# A nanobody against a molecular chaperone from Aliidiomarina

The target was a molecular chaperone from Aliidiomarina, possibly just one domain of it: MKNLIKSILLVTALAATSLGMSATASAETNRIAVVDVGAVFQQLPQRDEIAQSLQREFRERIERMQEMEQEIGELRERIQRDESIMSEDERNQAMQEFEQRVGQAQQRGEELNEEMRRRQNEERDRLLSQMQTVIAGIAEEEGYDIVLEANSVAFARDSYDISSKIIEEMTND

The starting nanobody, numbered sequentially rather than by an antibody scheme, was: QVQLQESGGGLVQAGGSLRLSCAASGNTFARFVMGWYRQAPGKEREFVAAIASVLLIKYADSVKGRFTISRDNAKNTVYLQMNSLKPEDTAVYYCASGLEWYWGQGTQVTVSS

Folding the sequences together gives this model.
Amino acid sequence: MKNLIKSILLVTALAATSLGMSATASAETNRIAVVDVGAVFQQLPQRDEIAQSLQREFRERIERMQEMEQEIGELRERIQRDESIMSEDERNQAMQEFEQRVGQAQQRGEELNEEMRRRQNEERDRLLSQMQTVIAGIAEEEGYDIVLEANSVAFARDSYDISSKIIEEMTND
Amino acid sequence: QVQLQESGGGLVQAGGSLRLSCAASGNTFARFVMGWYRQAPGKEREFVAAIASVLLIKYADSVKGRFTISRDNAKNTVYLQMNSLKPEDTAVYYCASGLEWYWGQGTQVTVSS
């Protein structure tokens, strides 16, 4: 009778574990948590703070790009307005100037976007480093042996997900 | 702070057209580069189009010649004109801003055969 009762309890514990796991939901020493890093990042107020800082860093270059685009737009309008009264040589010269200015603006714009992306990646990496410090702290406090990125797991129950705890820790002062 | 609101999705027959809109609010840096992504069921989100200016527009190869991205700076709105729609274009379409720093909630586009 005692062995039947123990077997029923083991079956109940196994039924509490859902998929493809070892035979027990028992307290193995390996405790696991899951983090959705992308979702954490999207909810942190630091995301907006970084964007405002980057706006100040890039404001002048963005404004210069907008000026170049306006100048090119004005040149295009002048060519369109005057096209019917231009000689072939005048039209070719105007089109060459237009194409040259477009090429310069495109090159500068691509360089600006590359630098903006580089700076965003640096700030993202700094924030991720802070998050990993928080994850390590929570893992120590709660006794987690492994913390997995949600994208690398096919399934985890909500009770394994510590993303909200990380968000709270990173936003509280 | 930055909010992106997509609209204009719906059901359309193959060969038809739809125009998506993304109204953006907040930080002007975040609105400098804006784009569209899409995600079909069971697939990863994929790039569709991006605009930083009329001179800096990029399209995915699968939509070139059929889709046109544009922007109205006075309305802080980005548009995606989708023509010659195919069943393969069926997806949730997401607006993104600030070089994918911010994302909208998405709008469903369904193209029936």

Nothing here was measured: the structures were computed, and every effect on binding reflects how a prediction model judged the interface.

## Around the three loops

Round 1 made two changes to the starting nanobody, V33L in CDR1 and S53A in CDR2, and the design was expected to be a weaker binder. Position 33 only grazed the target's N113, whether valine or leucine. S53 had rested against the target's E69, whereas alanine hardly reached E69 or M65, and the binder's L55 lost its backbone hydrogen bond to the target's Q106. A small polar side chain may suit that spot beside a glutamate, but the two changes could not be separated. The starting design remained the reference, the best design so far.

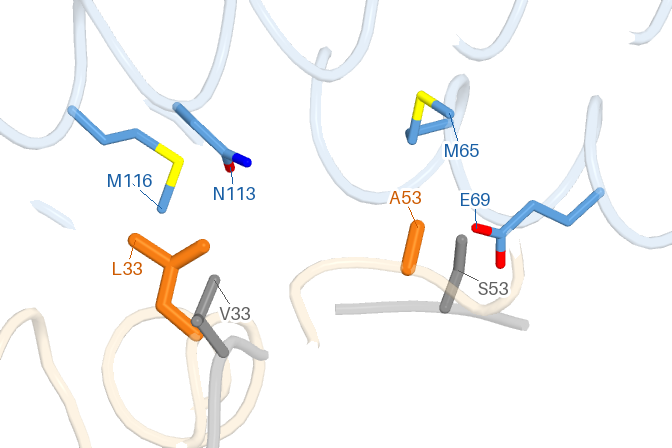
The binder's S53A and V33L near the target's M65, E69, N113 and M116, with old side chains in gray, new ones in orange and target residues in blue. Here and below, any dashes link polar atoms that lie close in one sampled model; a bond that most other predictions lack is treated as absent in the text.

In round 2, T28I in CDR1 came together with E100D in CDR3, and the modelled interface improved. T28 had hydrogen-bonded to the target's Q55. Isoleucine held Q55 through its backbone and laid its greasy side chain against both Q55 and I62. Meanwhile the shorter acid at position 100 switched its salt bridge from the target's R117 to R124. Either could have helped, and both were carried forward in the new reference.

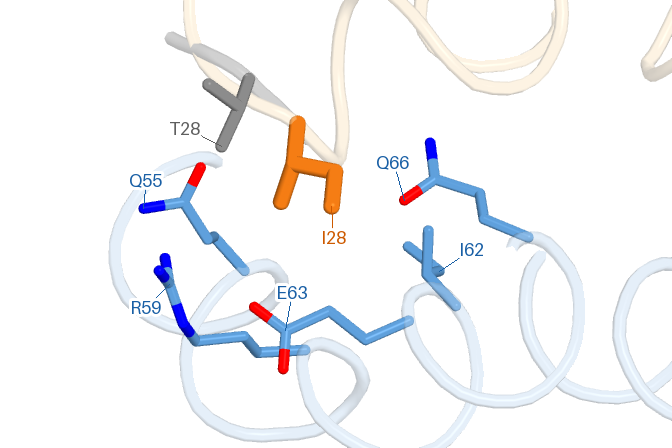
The binder's T28I among the target's Q55, R59, I62, E63 and Q66.

## CDR2 and CDR3

Round 3 combined L56E in CDR2 with Y102R in CDR3, a pair predicted to weaken binding severely. L56 had lain against the target's Q106 and G109, but glutamate found no lasting partner. Y102 had covered the target's R47 and A51 and hydrogen-bonded to D48; arginine offered only a salt bridge to D48. The whole nanobody shifted, gaining some CDR1 contacts and losing others. Replacing two packing side chains with charges probably cost more than the salt bridge returned. Neither change was kept.

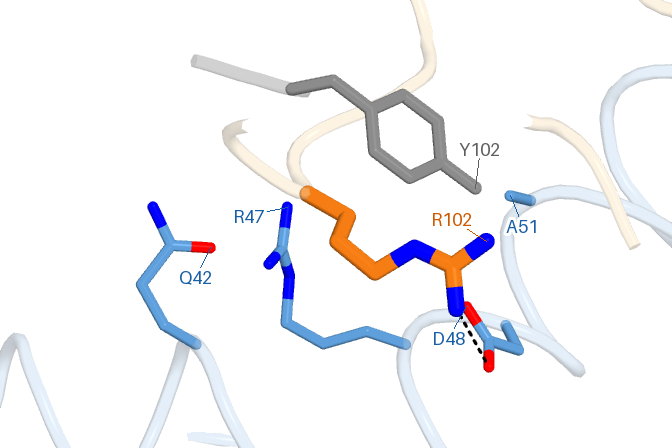
The binder's Y102R beside the target's Q42, R47, D48 and A51.

Round 4 tried Y102R with D100L, and this design ranked lower than the reference. Leucine touched the target's A51 but gave up the aspartate's salt bridge to R124. The arginine at 102 again paired with the target's D48, yet it also sat close to the positive charge of R47. You can see the difficulty with such a spot: when opposite charges are neighbors, a side chain attracted by one may be repelled by the other. That was a plausible cause, though D100L may have shared the blame, and both were dropped.

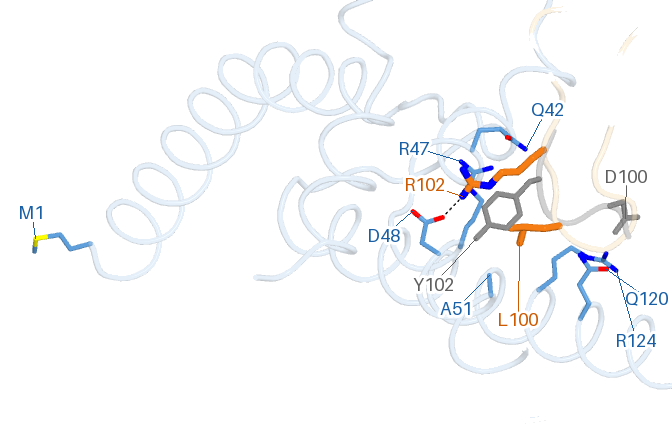
The binder's Y102R and D100L with the target's M1, Q42, R47, D48, A51, Q120 and R124.

Round 5 tested G98I alone, in CDR3, and it was expected to hurt. The glycine backbone had hydrogen-bonded to the target's Q120, while isoleucine made no stable contact. Next door, the binder's L99 came off Q120 and D100 lost R124, and new contacts from the binder's Q1 and N27 did not compensate. Glycine takes up little room and allows backbone shapes that a branched residue resists, so the loop may have depended on it. The glycine stayed.

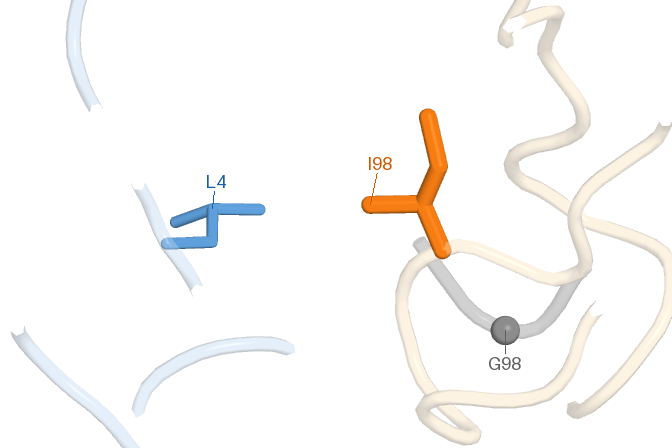
G98I, with the old binder laid onto the new pose and the target's L4 drawn.

With A52K in CDR2, the modelled interface deteriorated in round 6. Alanine had only brushed the target's N113, and lysine settled against it. Over in CDR3, however, D100 lost its salt bridge to the target's R124, and W101 rearranged its hydrogen bonding with R47. Perhaps the long side chain nudged the binder out of its preferred seat, although the contacts gave no firm explanation. A52 was retained.

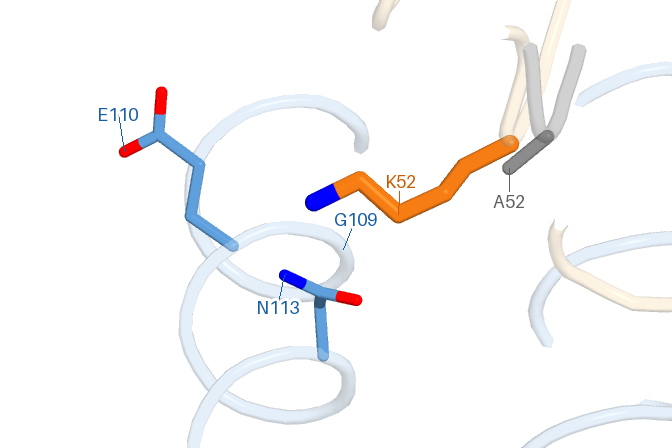
The binder's A52K next to the target's G109, E110 and N113.

Round 7 brought L99Q and W101M into CDR3, and the pair was predicted to weaken binding. L99 had leaned on the target's M116, R117 and Q120. Glutamine left M116 but added hydrogen bonds to N113 and Q120. W101 had spread across the target's F41, R47, I50, Q120 and R124, and methionine, despite backbone hydrogen bonds to Q42 and R47, no longer covered F41 or R124. A thin, flexible chain is a poor substitute for a broad ring, which made W101M a likely culprit, though it was never tested alone. The reference stood.

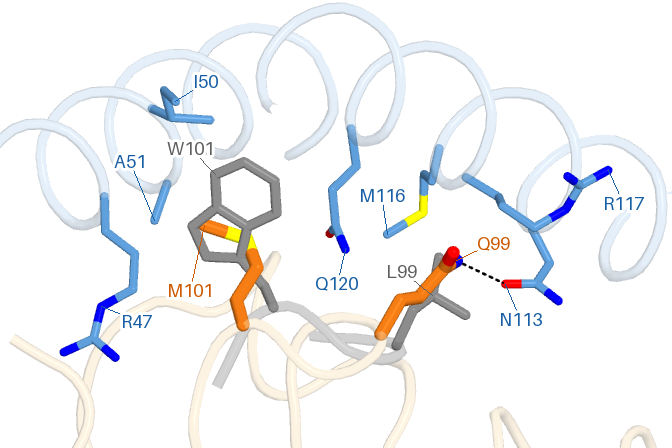
The binder's W101M and L99Q with the target's R47, I50, A51, N113, M116, R117 and Q120.

Round 8 removed a side chain altogether with L99G, and the design ranked about level with the reference. Glycine had no persistent contact with the target, so the leucine's packing on M116, R117 and Q120 had apparently been worth little, or was offset by a more flexible loop. A contact you can see is not necessarily one that matters. With nothing gained, L99 stayed.

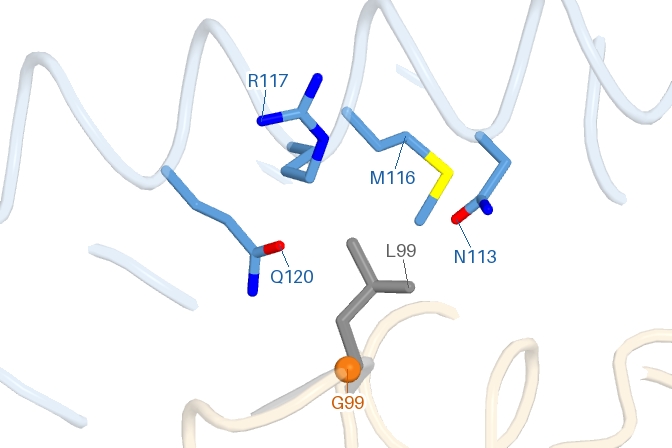
The binder's L99G facing the target's N113, M116, R117 and Q120.

## The ends and middle of the contact surface

In round 9, I28T in CDR1 and L56Q in CDR2 left predicted binding essentially unchanged. The restored threonine kept the backbone hydrogen bond to the target's Q55 and still touched I62, losing only the packing on Q55. Glutamine at 56 left the target's Q106, but stayed against G109 and hydrogen-bonded to its backbone. So a neutral polar residue could hold on where glutamate had not. The result also cautioned against giving I28 all the credit for round 2. Neither change was adopted.

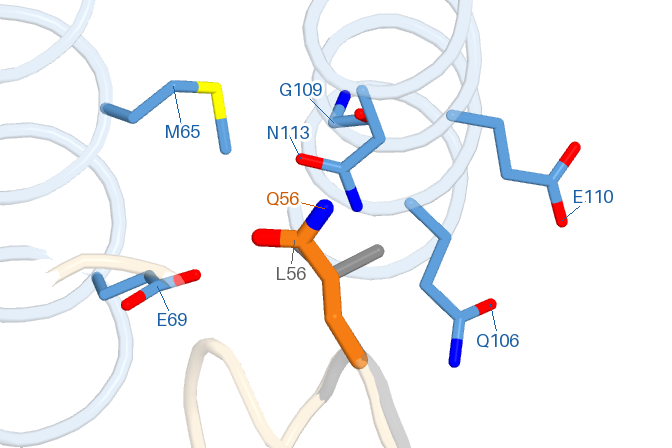
The binder's L56Q with the target's M65, E69, Q106, G109, E110 and N113.

Round 10 enlarged a CDR3 ring through Y102W, which was expected neither to help nor to hurt. Tryptophan covered the target's R47 and A51 as tyrosine had, without the hydrogen bond to D48. Elsewhere, the binder's N27 gained contact with A51 and D100 lost its salt bridge. Set beside the arginine designs, this suggested that an aromatic face mattered more here than a polar link to D48. Y102 remained.

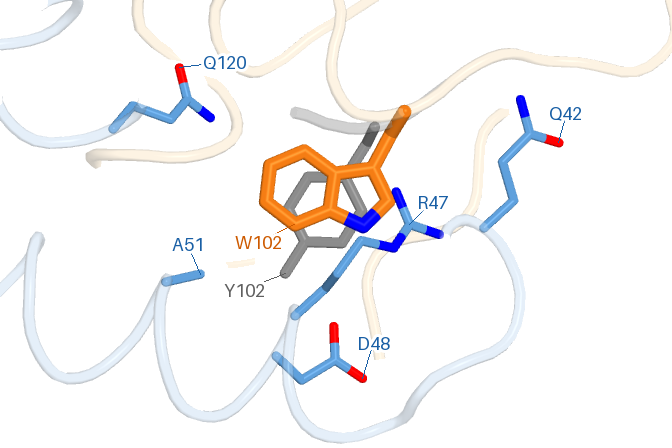
The binder's Y102W beside the target's Q42, R47, D48, A51 and Q120.

L55K, the CDR2 change of round 11, made no real difference to the ranking. Lysine lay against the target's V102 much as leucine had, presumably using the hydrocarbon stretch of its side chain. The backbone hydrogen bond to the target's Q106 disappeared, as did the salt bridge from the binder's D100, while its N27 and F32 picked up contacts. Neither lost bond seemed indispensable, but the reference kept L55.

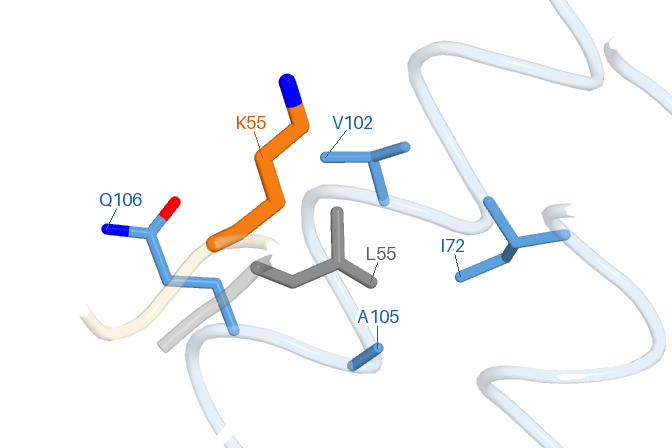
The binder's L55K near the target's I72, V102, A105 and Q106.

Round 12 paired F32Y in CDR1 with D100E in CDR3, and the modelled interface held steady. Tyrosine sat on the same hydrophobic patch as phenylalanine, the target's I62, L112 and M116, and its hydroxyl added no bond. Glutamate moved the salt bridge from the target's R124 back to R117. Either ring and either acid appeared workable, at least in these combinations, and the reference was left alone.

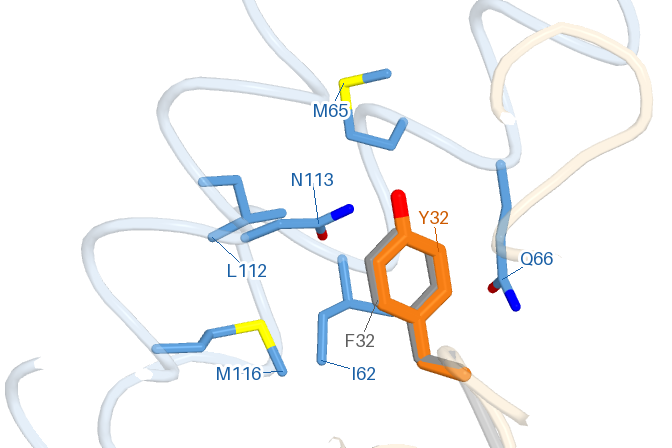
The binder's F32Y among the target's I62, M65, Q66, L112, N113 and M116.

## CDR1 and CDR3

Round 13 introduced L99T in CDR3, and the design was expected to bind about as well as the reference. Threonine gave up the leucine's packing on the target's M116 and R117 and only skimmed Q120, with minor gains and losses elsewhere. As with glycine, shrinking this side chain seemed to cost little. The change was not carried forward.

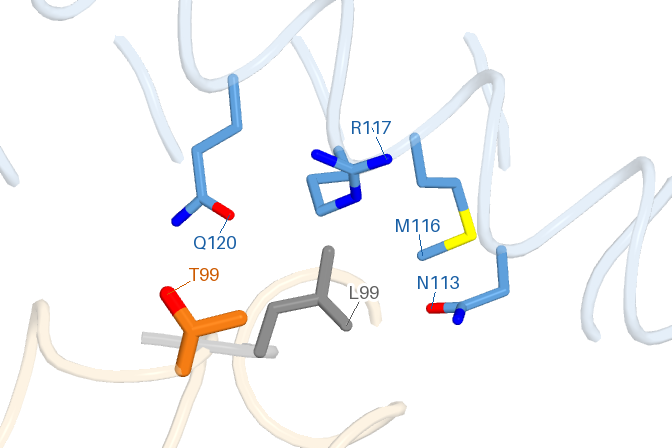
The binder's L99T facing the target's N113, M116, R117 and Q120.

Round 14 put F29K into CDR1, and the design ranked far lower. In the reference, the phenylalanine had nestled among the target's L54, Q55, M116 and Q120. Lysine kept no dependable contact, and the binder's neighboring N27 and I28 both lost their hold on Q55. The ring probably anchored this stretch of the loop in a largely hydrophobic site, where a charged amine would be costly to bury. F29 stayed in place.

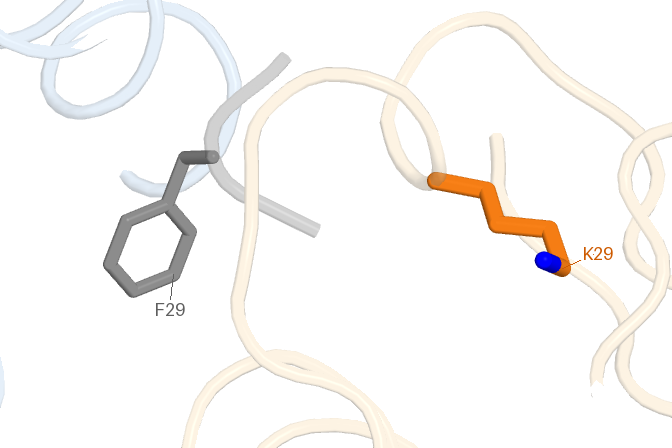
F29K, with the old binder laid onto the new pose and no target residue close enough to be drawn.

In round 15, L99F in CDR3 was predicted to strengthen binding. Phenylalanine kept the leucine's contacts with the target's M116 and R117 and reached N113 in place of Q120, while the binder's F29 also came off Q120. Now, why should this position matter when glycine and threonine had cost nothing noticeable? One reading is that leucine had made little use of the surface, whereas a flat ring could lie more snugly along the methionine and arginine side chains. The design with F99 became the reference.

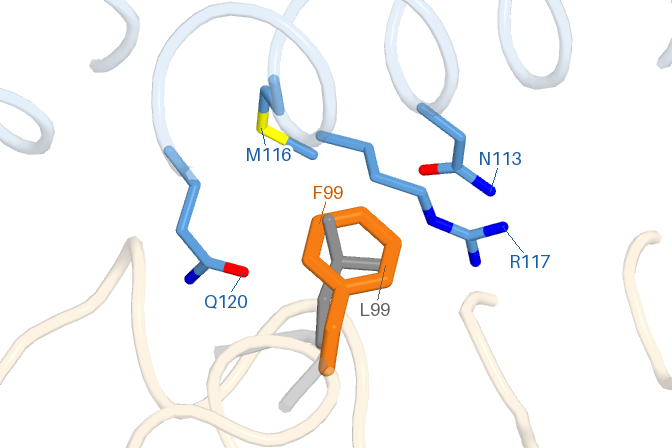
The binder's L99F against the target's N113, M116, R117 and Q120.

Round 16 made the CDR1 change F29Y, and the result was expected to be a stronger binder. In the updated reference, F29 had touched the target's L54, Q55, F58, I62 and M116. Tyrosine preserved all of that and added a hydrogen bond to Q120, and the binder's D100 gained a hydrogen bond to Q120 too. Unlike lysine, tyrosine apparently kept the hydrophobic anchor while placing a polar group where it had a partner. Y29 joined the reference.

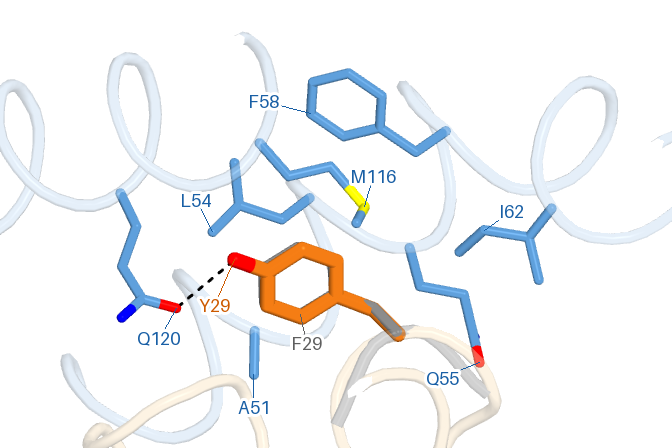
The binder's F29Y among the target's A51, L54, Q55, F58, I62, M116 and Q120.

Round 17 returned to G98I, now alongside Y29 and F99, and the modelled interface deteriorated sharply. This time position 98 kept its backbone hydrogen bond to the target's Q120, so losing that bond could not explain both isoleucine results. Instead, the binder's Y29 lost its hydrogen bond to Q120, I28 lost its bond to Q55, and L55 came off the target's V102. Added bulk or a stiffer backbone at 98 seemed to unsettle contacts well beyond its own loop. The change was discarded.

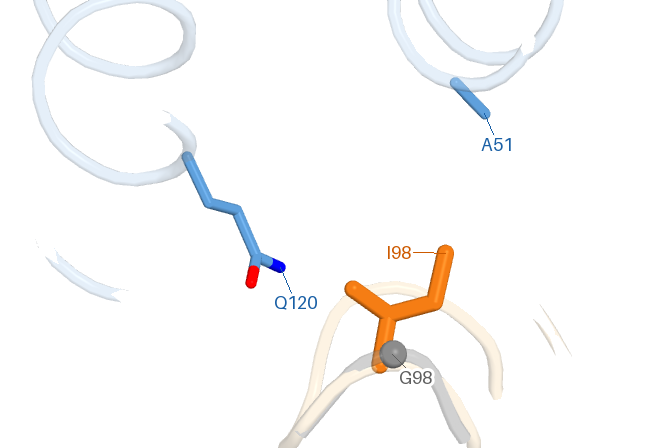
The binder's G98I near the target's A51 and Q120.

## The whole interface

The best design was the one from round 16, carrying T28I, F29Y, L99F and E100D. It ranked far higher than the starting nanobody, and its interface was predicted with confidence.

Its sequence was: QVQLQESGGGLVQAGGSLRLSCAASGNIYARFVMGWYRQAPGKEREFVAAIASVLLIKYADSVKGRFTISRDNAKNTVYLQMNSLKPEDTAVYYCASGFDWYWGQGTQVTVSS

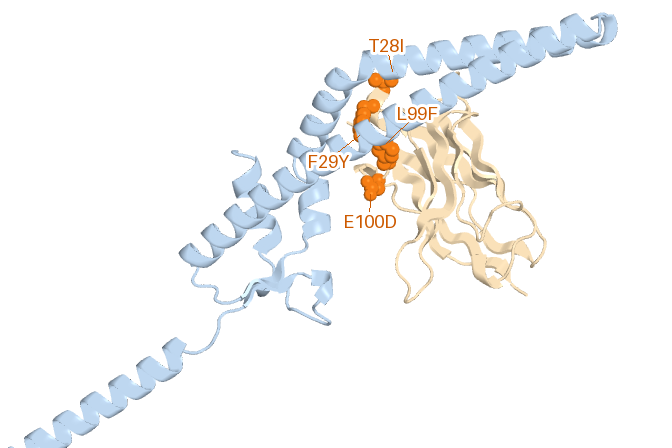
The whole final complex, with the target in pale blue, the binder in pale orange and the side chains that differ from the start as orange spheres.

So what did this target want? The predictions favored aromatic rings laid against its helices. The clearest cases, each tested alone, were tyrosine at binder position 29, filling the site around the target's L54, F58, I62 and M116 while bonding to Q120, and phenylalanine at 99, lying along N113, M116 and R117. With less direct evidence, they favored a ring at 32 over the target's I62, L112 and M116, tryptophan at 101 across F41, R47, I50 and R124, and tyrosine or tryptophan at 102 over R47 and A51.

Around those rings, the predictions favored glycine at binder position 98 and were compatible with either acid at 100, facing the target's R117 or R124. Positions 28, 55 and 56 had some latitude, accepting threonine, lysine and glutamine respectively.

The changes to avoid, by these predictions, were above all lysine at 29 and isoleucine at 98, followed by lysine at 52. Glutamate at 56, arginine at 102, leucine at 100, methionine at 101 and the V33L and S53A pair were suspect, though seen only in combined changes. Across this surface, the predictions favored new polar bonds that came on top of ring packing over those that replaced it.